Side-chain swaps in an antibody against a DUF5615 protein

The target was a bacterial DUF5615 domain-containing protein: MRILLDACVPRGLRRSLAGHDVSTAREMGWNKLPDDLLLGNVSYTFDVLVTVDKSMPFQQRLSSRPFGVILLRARTNRLADLLPLVPALLRALGEIKPGEVREVKA

The starting antibody Fv, numbered sequentially along each chain, was: VH: QVQLVQSGAEVKKPGASVKVSCKAFGYTSSNYNIHWVRQAPGQGLEWVGWIKPSIGNSKYAQKFQGRVTMTRDTSISTAYMELSRLRSDDTAVYYCARRDLLRTPQALDVWGQGTMVTVSS VL: DIQMTQSPSSVSASVGDRVTIACRASQDVYGFLNWYQQRPGKAPQLLIYAADKLESGVPSRFSGSGSGTDFTLTINSLQPEDFATYYCQQSVKLPLTFGGGTKLEIK

The two are predicted to dock like this:
């Protein structure tokens, strides 16, 4: 899958997603885009957006978009607190569909 | 390296349709976007739309909505643009262009040679 | 839609001259600004992407600069092959939109 890690997701998480084509919003130059422009670019480019911003699903209409969203929820957004979610994240990546928002939590 | 080769020039009457092809060489990957851009004689460049060949999703400029259809055949690495109900102001060179998201993000880095479509009565 | 305005529409210059071309967007494009060269009868070719990054194989006499809404293409020490039309293009938002072009002619 083509996966975008949102700017607030630690880039080190990429190492745990071997077998997927993973990019970060920062390396794409998208880290300062307003959410509507970011989501527009994800539509053209990626299959899944991985984010830690729990306000994004409620503020944006995602059901009509041609990509899935996975929201990671941990105690903090540090890599060490996100790494325990990797088994569940990998399962969600195998199941996620366009227009779906799925939470992955500890 | 990727090269895009387009179908040959076409002369059409008003009200007809045209279908332009864009074949990719050098890679068989379907993990890139194909954009279509046109240029009327002596004029600038105008975006028509794009297609994601891997899944067939497309989006069109509002001006062309309802008249343009973009498709692909992944078995021969070819994208198509069909424009219907042609008018004289559709006379232009039609280019296909590729976006490589990792090397040159957001830029159209490979262009086809262009296909002249002439609409005259 | 984001309107792109280029100036000048044409410029005459000599081999060895320095030329600058301006491009203005109607709203912030967040550095998603590309420059293309089009020689007569040929397809456009990418010169500069992300405002200031040279495409592979492009001579270092070409440079891009700018941010926000205002961008510049600079060509140092013009060569005979540089006489062409130049387009800026934003890629932050669909529809992709191009400047009106700047034709660079030999004096």
């Amino acid at each position: 899958m083509r996966i975008l890690l949102d700017a607030c997701v630690p880039r080190g998480l990429r190492r745990s997603l071997a077998g997927h084509d993973v990019s970060t919003a920062r390396e794409m130059g998208w880290n300062k885009l307003p959410d509507d422009l970011l989501l527009g670019n994800v539509s053209y480019t990626f299959d899944v957006l991985v984010t830690v911003d729990k306000s994004m699903p409620f503020q944006q209409r995602l059901s009509s978009r041609p990509f899935g969203v996975i929201l990671l929820r941990a105690r903090t957004n540090r890599l060490a607190d996100l790494l325990p979610l990797v088994p569940a994240l990998l399962r969600a990546l195998g199941e996620i569909k366009p227009g779906e928002v799925r939470e992955v939590k500890a | 390296q990727v090269q895009l080769v387009q179908s040959g020039a076409e002369v059409k009457k008003p009200g007809a349709s045209v279908k332009v092809s864009c074949k990719a060489f050098g890679y068989t990957s379907s993990n890139y976007n194909i954009h279509w851009v046109r240029q009327a004689p002596g004029q600038g460049l105008e975006w028509v739309g794009w297609i994601k060949p891997s899944i067939g999703n497309s989006k069109y400029a509002q001006k062309f909505q309802g008249r343009v259809t973009m498709t692909r055949d992944t078995s021969i690495s070819t994208a198509y643009m069909e424009l219907s109900r042609l008018r004289s102001d559709d006379t232009a060179v039609y280019y296909c262009a590729r976006r490589d998201l990792l090397r040159t993000p957001q830029a159209l880095d490979v262009w086809g040679q262009g296909t002249m479509v002439t609409v005259s009565s | 839609d984001i309107q792109m305005t280029q100036s000048p529409s044409s410029v005459s210059a000599s081999v060895g001259d320095r030329v600058t071309i301006a491009c203005r967007a109607s709203q912030d494009v967040y550095g998603f600004l590309n420059w293309y060269q089009q020689r007569p009868g040929k397809a456009p070719q990418l010169l500069i992407y992300a405002a200031d990054k040279l495409e592979s194989g492009v001579p270092s006499r070409f440079s891009g600069s700018g941010s926000g809404t205002d961008f510049t293409l600079t060509i140092n020490s013009l060569q005979p092959e540089d006489f062409a039309t130049y387009y800026c293009q934003q890629s932050v938002k669909l529809p992709l939109t191009f400047g009106g072009g700047t034709k660079l002619e030999i004096k």

Every structure and every effect on binding described here was computed rather than measured.

Round one tried heavy N31F, and the variant was predicted to bind about as well as its parent, the starting design. Heavy Asn31, in CDR-H1, had only grazed target Arg2. The phenylalanine variant could not be placed with confidence, so its contacts offered no explanation, and the swap was dropped.

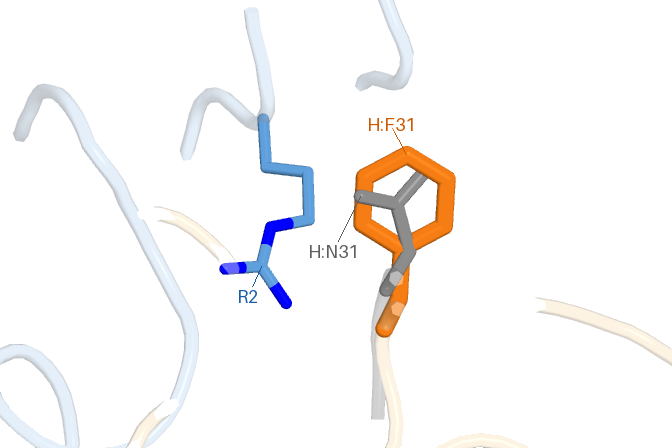
Heavy N31F near target Arg2, with the old side chain in gray, the new one in orange and the target in blue. Only one of the repeated predictions is pictured each time, with dashes for its possible hydrogen bonds; only those that persist from model to model count as bonds in the text.

Carrying heavy K52R, the modelled complex appeared more stable than the parent. Heavy Lys52, in CDR-H2, had sat near the similarly positive target Arg2, whereas arginine formed a salt bridge with target Asp47. Its longer reach and broad charged tip probably made that pairing possible. Light Phe32 lost its packing against target Leu33, but this variant became the parent.

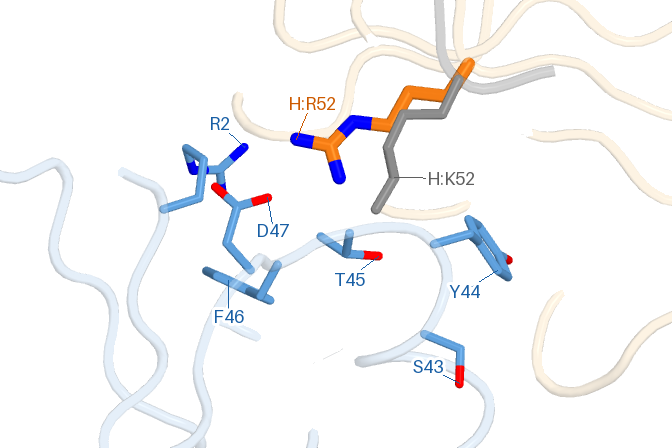
Heavy K52R with target Arg2, Tyr44, Thr45 and Asp47.

Once heavy R99W was made, the binder was expected to grip more loosely than the parent. Heavy Arg99, in CDR-H3, had both rested against target Tyr44 and hydrogen-bonded to it. Tryptophan kept only the packing, and heavy Asn31 slipped off target Arg2. The missing hydrogen bond may have been the cost in this setting, and the parent stayed.

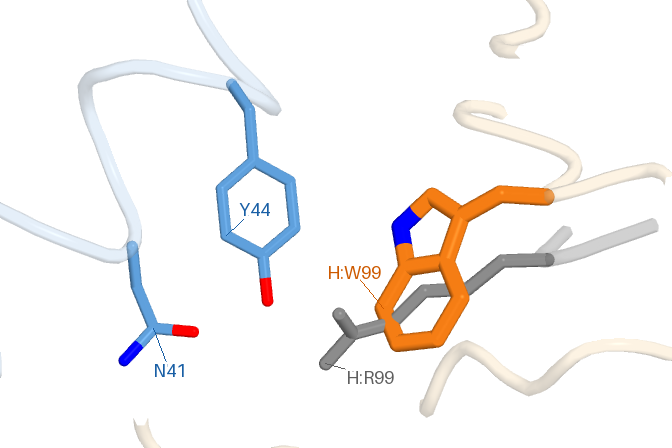
Heavy R99W with target Asn41 and Tyr44.

Round four set heavy N33Y against the parent: predicted binding was far weaker. Heavy Asn33, in CDR-H1, had hydrogen-bonded to the backbone of target Tyr44. A bulky ring may not have fitted so close to the target's main chain, though no reliable structure emerged to show it. The swap was discarded.

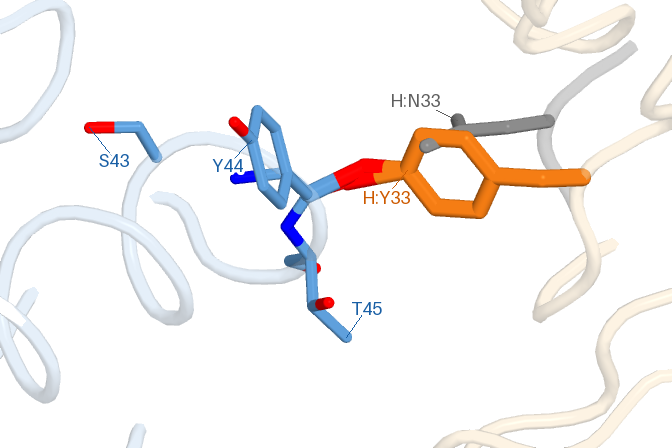
Heavy N33Y beside target Ser43, Tyr44 and Thr45.

With heavy R99M + heavy L101T + light Y30E, the computed complex appeared far less stable than the parent and was set aside. Heavy Arg99 had bonded to target Tyr44, heavy Leu101 had leaned on target Thr45, and light Tyr30 had covered target Leu33, Pro34 and Leu37. A charged glutamate would probably suit that greasy patch poorly, but the variant's placement was uncertain and no single swap could be blamed.

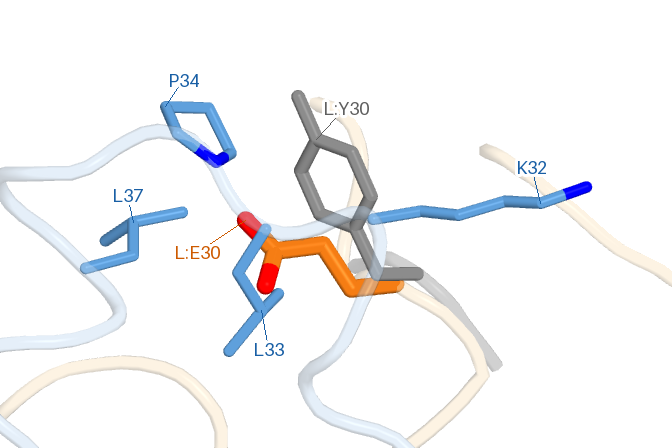
Light Y30E, with the variant laid onto the parent's pose, near target Lys32, Leu33, Pro34 and Leu37.

After heavy I55N + R99W + Q106N, the binder was predicted to hold the target more tightly than the parent did. In CDR-H3, heavy Gln106 had only brushed target Trp30 and Tyr44, while the shorter asparagine lay against Trp30 and hydrogen-bonded to it and to target Asn41. Heavy Asn55 just reached target Asp47, where isoleucine had made no lasting contact. Heavy Trp99 gave up arginine's hold on target Tyr44 without finding a steady partner.

In CDR-H1, the backbones of heavy Ser30 and Tyr32 gained hydrogen bonds to target Arg2, and heavy Asn31 moved from there to target Asp21. The contacts pointed to heavy Asn106, although it was never tested alone. All three swaps entered the parent, including one that had fared worse by itself.

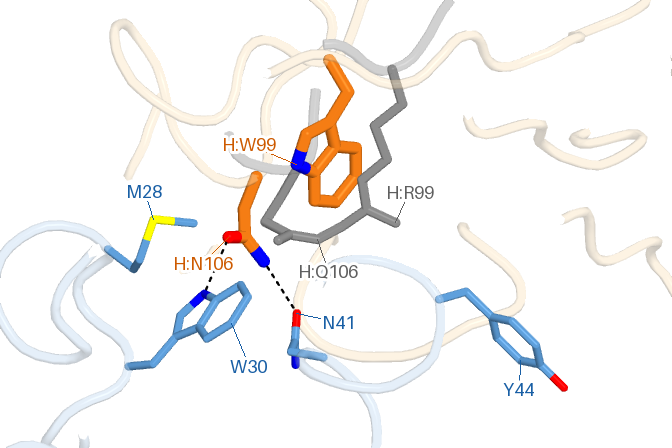
Heavy Q106N + R99W among target Met28, Trp30, Asn41 and Tyr44.

Next came heavy R52L versus the parent: the variant bound more weakly in the prediction. Heavy Arg52 had been lying against target Arg2, despite their like charges, while keeping its salt bridge to target Asp47. Leucine merely skimmed target Arg2 and Tyr44. The bridge was apparently worth more than any relief from repulsion, so arginine stayed.

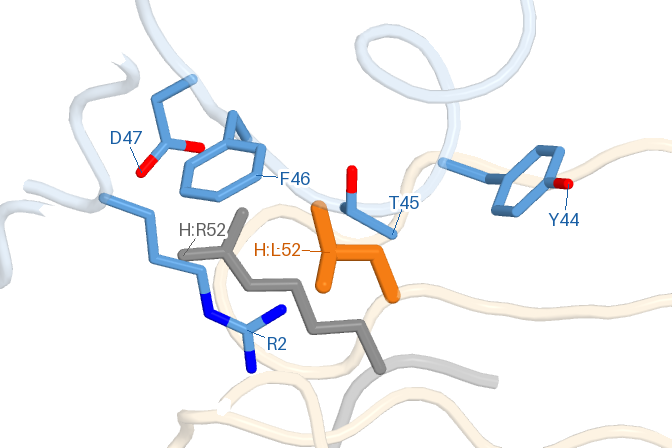
Heavy R52L with target Arg2, Tyr44 and Asp47.

Carrying heavy R52N + L101A + N106V, the modelled complex looked far less stable than the parent. Heavy Asn52 reduced the salt bridge with target Asp47 to a hydrogen bond. Heavy Ala101 still met target Thr45 but no longer reached Arg2, and heavy Val106, lacking a polar side chain, lost the bonds to target Trp30 and Asn41. New contacts, including heavy Thr104 against target Glu27 and Met28, evidently did not compensate, and none of the swaps was kept.

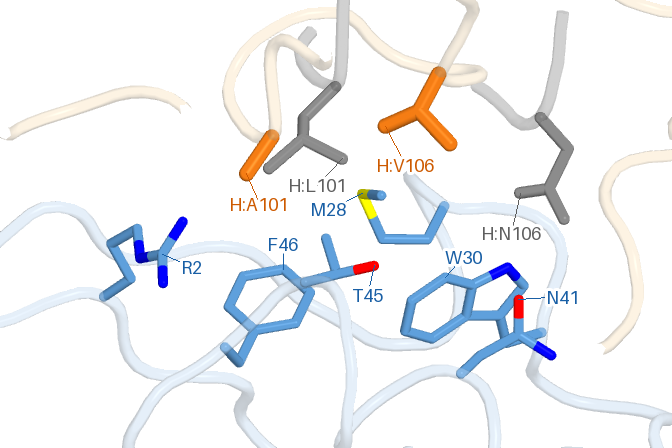
Heavy L101A + N106V with target Arg2, Met28, Trp30, Asn41 and Thr45.

Once heavy N31Y + light L96W was in place, the predicted grip was tighter than the parent's. Heavy Asn31 had rested on target Asp21 alone. Tyrosine spanned target Arg2 and Asp21 and hydrogen-bonded to Ser23, all strand residues, plausibly because it offers both a broad ring and a polar tip. Heavy Asn33, Trp50 and Arg52 also gained contacts with target Thr45. Light position 96, in CDR-L3, had no steady partner on the target before or after, though an indirect effect could not be excluded. Both swaps were carried forward.

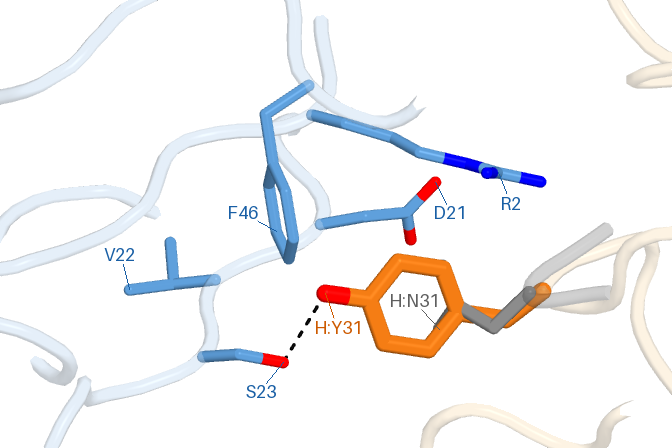
Heavy N31Y beside target Arg2, Asp21 and Ser23.

Round ten compared heavy Y31N + W99H + N106Q with the parent: computed binding was far weaker. By now the parent's heavy Trp99 had settled against target Met28, Trp30 and Thr45, and the smaller histidine sat against target Tyr44 instead. Heavy Asn31 retained only target Arg2, and heavy Gln106 bonded to target Asn41 but not Trp30. Hydrogen bonds from CDR-H1 to target Arg2 also disappeared. The damage seemed widely spread, and the parent stood.

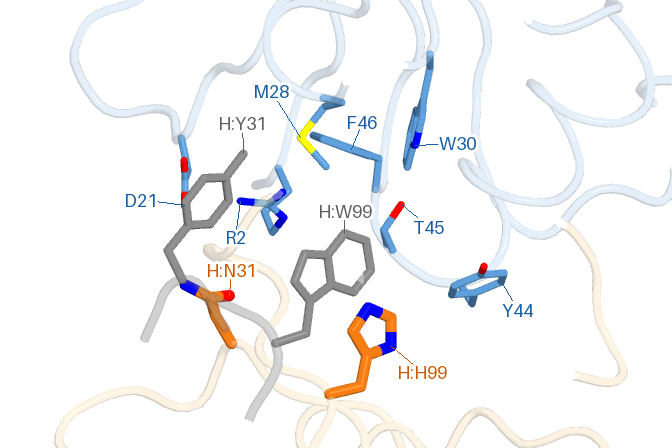
Heavy Y31N + W99H with target Arg2, Asp21, Met28, Trp30 and Tyr44.

With heavy Y31D + W99F + N106Q, the predicted complex appeared far less stable than the parent. Heavy Asp31 hardly reached target Arg2 despite its opposite charge, heavy Phe99 shifted to target Tyr44, and heavy Gln106 made only glancing contacts. CDR-H1 again lost hydrogen bonds to target Arg2. This variant, also dropped, shared the previous one's loss of firm contact with target Trp30, suggesting that this residue mattered.

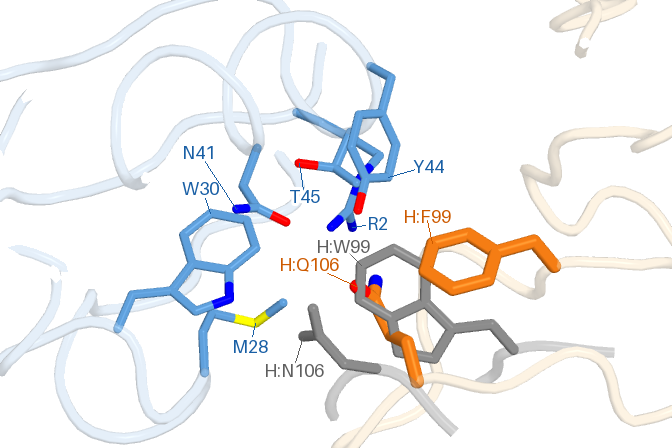
Heavy N106Q + W99F near target Met28, Trp30, Asn41 and Tyr44.

After light Y30W, the binder was expected to grip about as tightly as the parent. The larger ring in CDR-L1 covered target Leu33, Pro34 and Leu37, as tyrosine had, and extended to Lys32, while heavy Trp50 lost contact with target Thr45. Either aromatic seemed adequate for this patch, and tyrosine was retained.

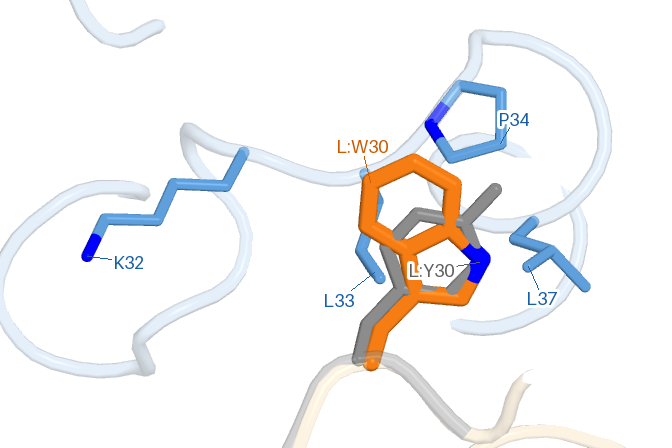
Light Y30W with target Lys32, Leu33, Pro34 and Leu37.

Then came heavy N57R versus the parent: the two were predicted to bind about equally. Heavy Asn57, in CDR-H2, had nestled against target Tyr44 and bonded to its backbone. Arginine bonded to the backbone of target Pro66 instead, and heavy Asn33, Trp50 and Arg52 lost contacts with target Thr45. The contacts did not explain why this cost so little. The parent was unchanged.

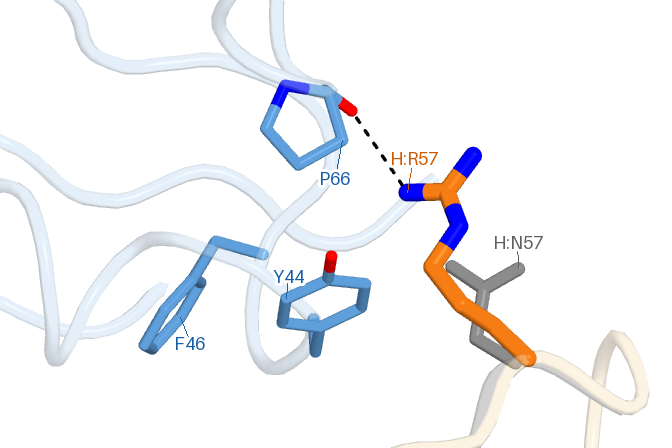
Heavy N57R with target Tyr44, Phe46 and Pro66.

Carrying heavy S30T + Y31N + N33F, the modelled complex appeared less stable than the parent. Heavy Thr30 lost the backbone bond to target Arg2. Heavy Asn31 bonded to target Arg2 and Asp21 but lacked tyrosine's packing and its link to Ser23. Heavy Phe33 pressed against target Thr45, where asparagine had bonded to both Thr45 and Arg2. The salt bridge from heavy Arg52 to target Asp47 went too, so a disrupted polar network was a likely cause. These swaps were left behind.

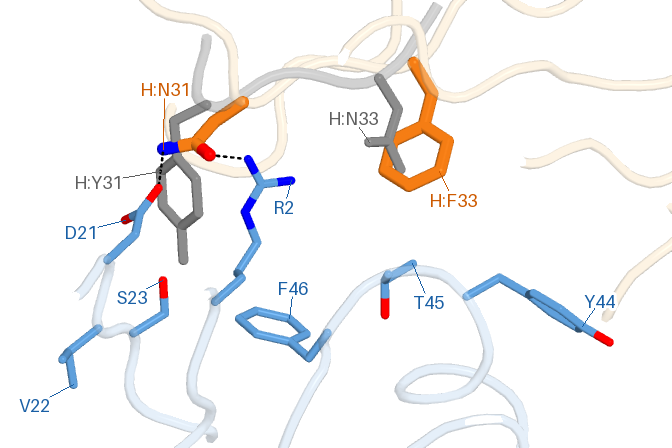
Heavy Y31N + N33F among target Arg2, Asp21, Ser23 and Thr45.

Once light F32W was made, the computed grip was looser than the parent's. Light Phe32, in CDR-L1, had lain across target Gly29, Trp30 and Leu33. Tryptophan traded Leu33 for target Met28 and added a hydrogen bond to the Gly29 backbone. Losing the leucine may have mattered, but the contacts gave no clear reason, and phenylalanine stayed.

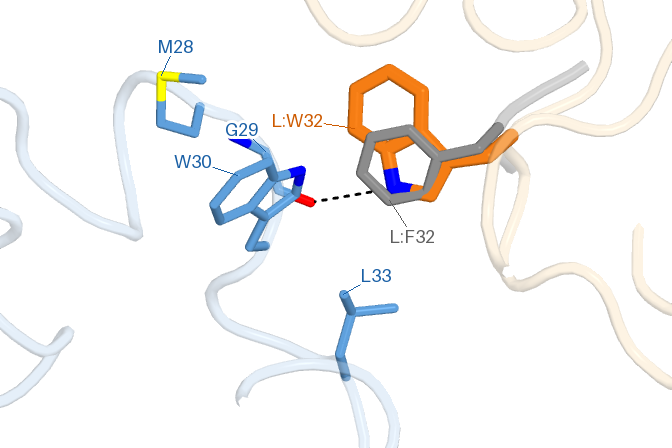
Light F32W with target Met28, Gly29, Trp30 and Leu33.

Round sixteen set heavy W99F + L101Q + P105L against the parent: predicted binding was weaker. Heavy Phe99 again met target Tyr44 in place of Met28, Trp30 and Thr45. Heavy Gln101 gave up leucine's packing with target Arg2 and Phe46, lying against Trp30, Tyr44 and Thr45 and bonding to Asn41 and Thr45. Heavy Leu105 touched target Met28 as proline had, while heavy Tyr31 lost target Asp21 and Ser23. The new hydrogen bonds apparently did not repay these losses, and the parent remained.

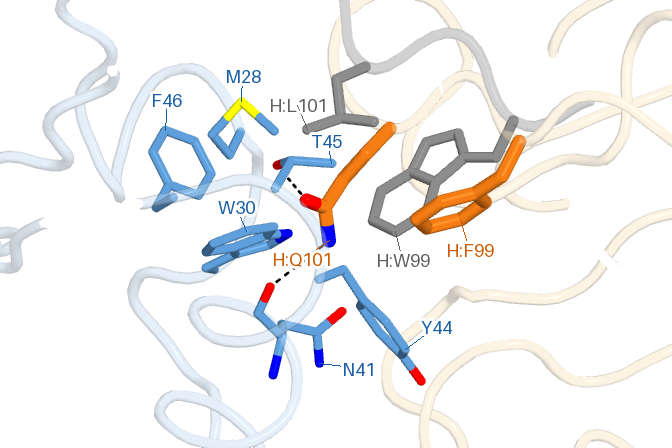
Heavy L101Q + W99F, with the parent laid onto the new pose, near target Trp30, Asn41, Tyr44 and Thr45.

The best design overall came from round nine and was predicted to bind far better than the start, with a confidently modelled interface. It carried heavy N31Y + K52R + I55N + R99W + Q106N and light L96W: VH: QVQLVQSGAEVKKPGASVKVSCKAFGYTSSYYNIHWVRQAPGQGLEWVGWIRPSNGNSKYAQKFQGRVTMTRDTSISTAYMELSRLRSDDTAVYYCARWDLLRTPNALDVWGQGTMVTVSS VL: DIQMTQSPSSVSASVGDRVTIACRASQDVYGFLNWYQQRPGKAPQLLIYAADKLESGVPSRFSGSGSGTDFTLTINSLQPEDFATYYCQQSVKLPWTFGGGTKLEIK

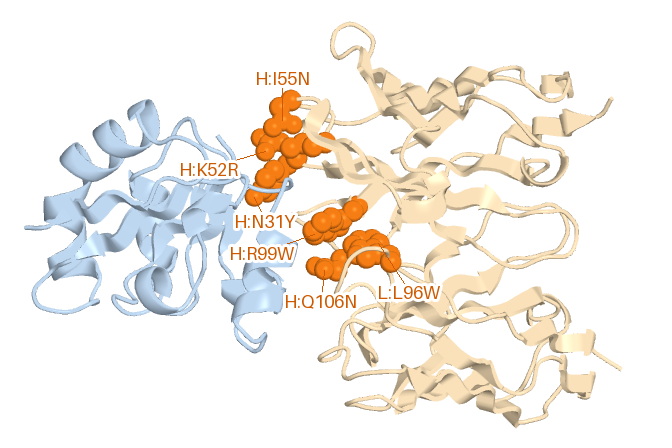
The whole final complex, with the target in pale blue, the binder in pale orange and the side chains that differ from the start as orange spheres.

Against this target, the predictions favored arginine at heavy 52 to pair with target Asp47, and a small polar asparagine at heavy 33 beside target Arg2 and Thr45. On the light chain, they favored tyrosine or tryptophan at 30 over target Leu33, Pro34 and Leu37, and phenylalanine rather than tryptophan at 32. Single swaps supported each of these preferences.

Combined swaps suggested the rest: tyrosine at heavy 31 across the target's strands, asparagine at heavy 106 for target Trp30 and Asn41, and leucine at heavy 101 against target Arg2, Thr45 and Phe46. Tryptophan at heavy 99 was favored only alongside other changes. The predictions argued against aromatic rings at heavy 33 and uncharged residues at heavy 52, and less certainly against smaller rings at heavy 99 or an acid at light 30. They also gave little reason to trade established packing for an extra hydrogen bond.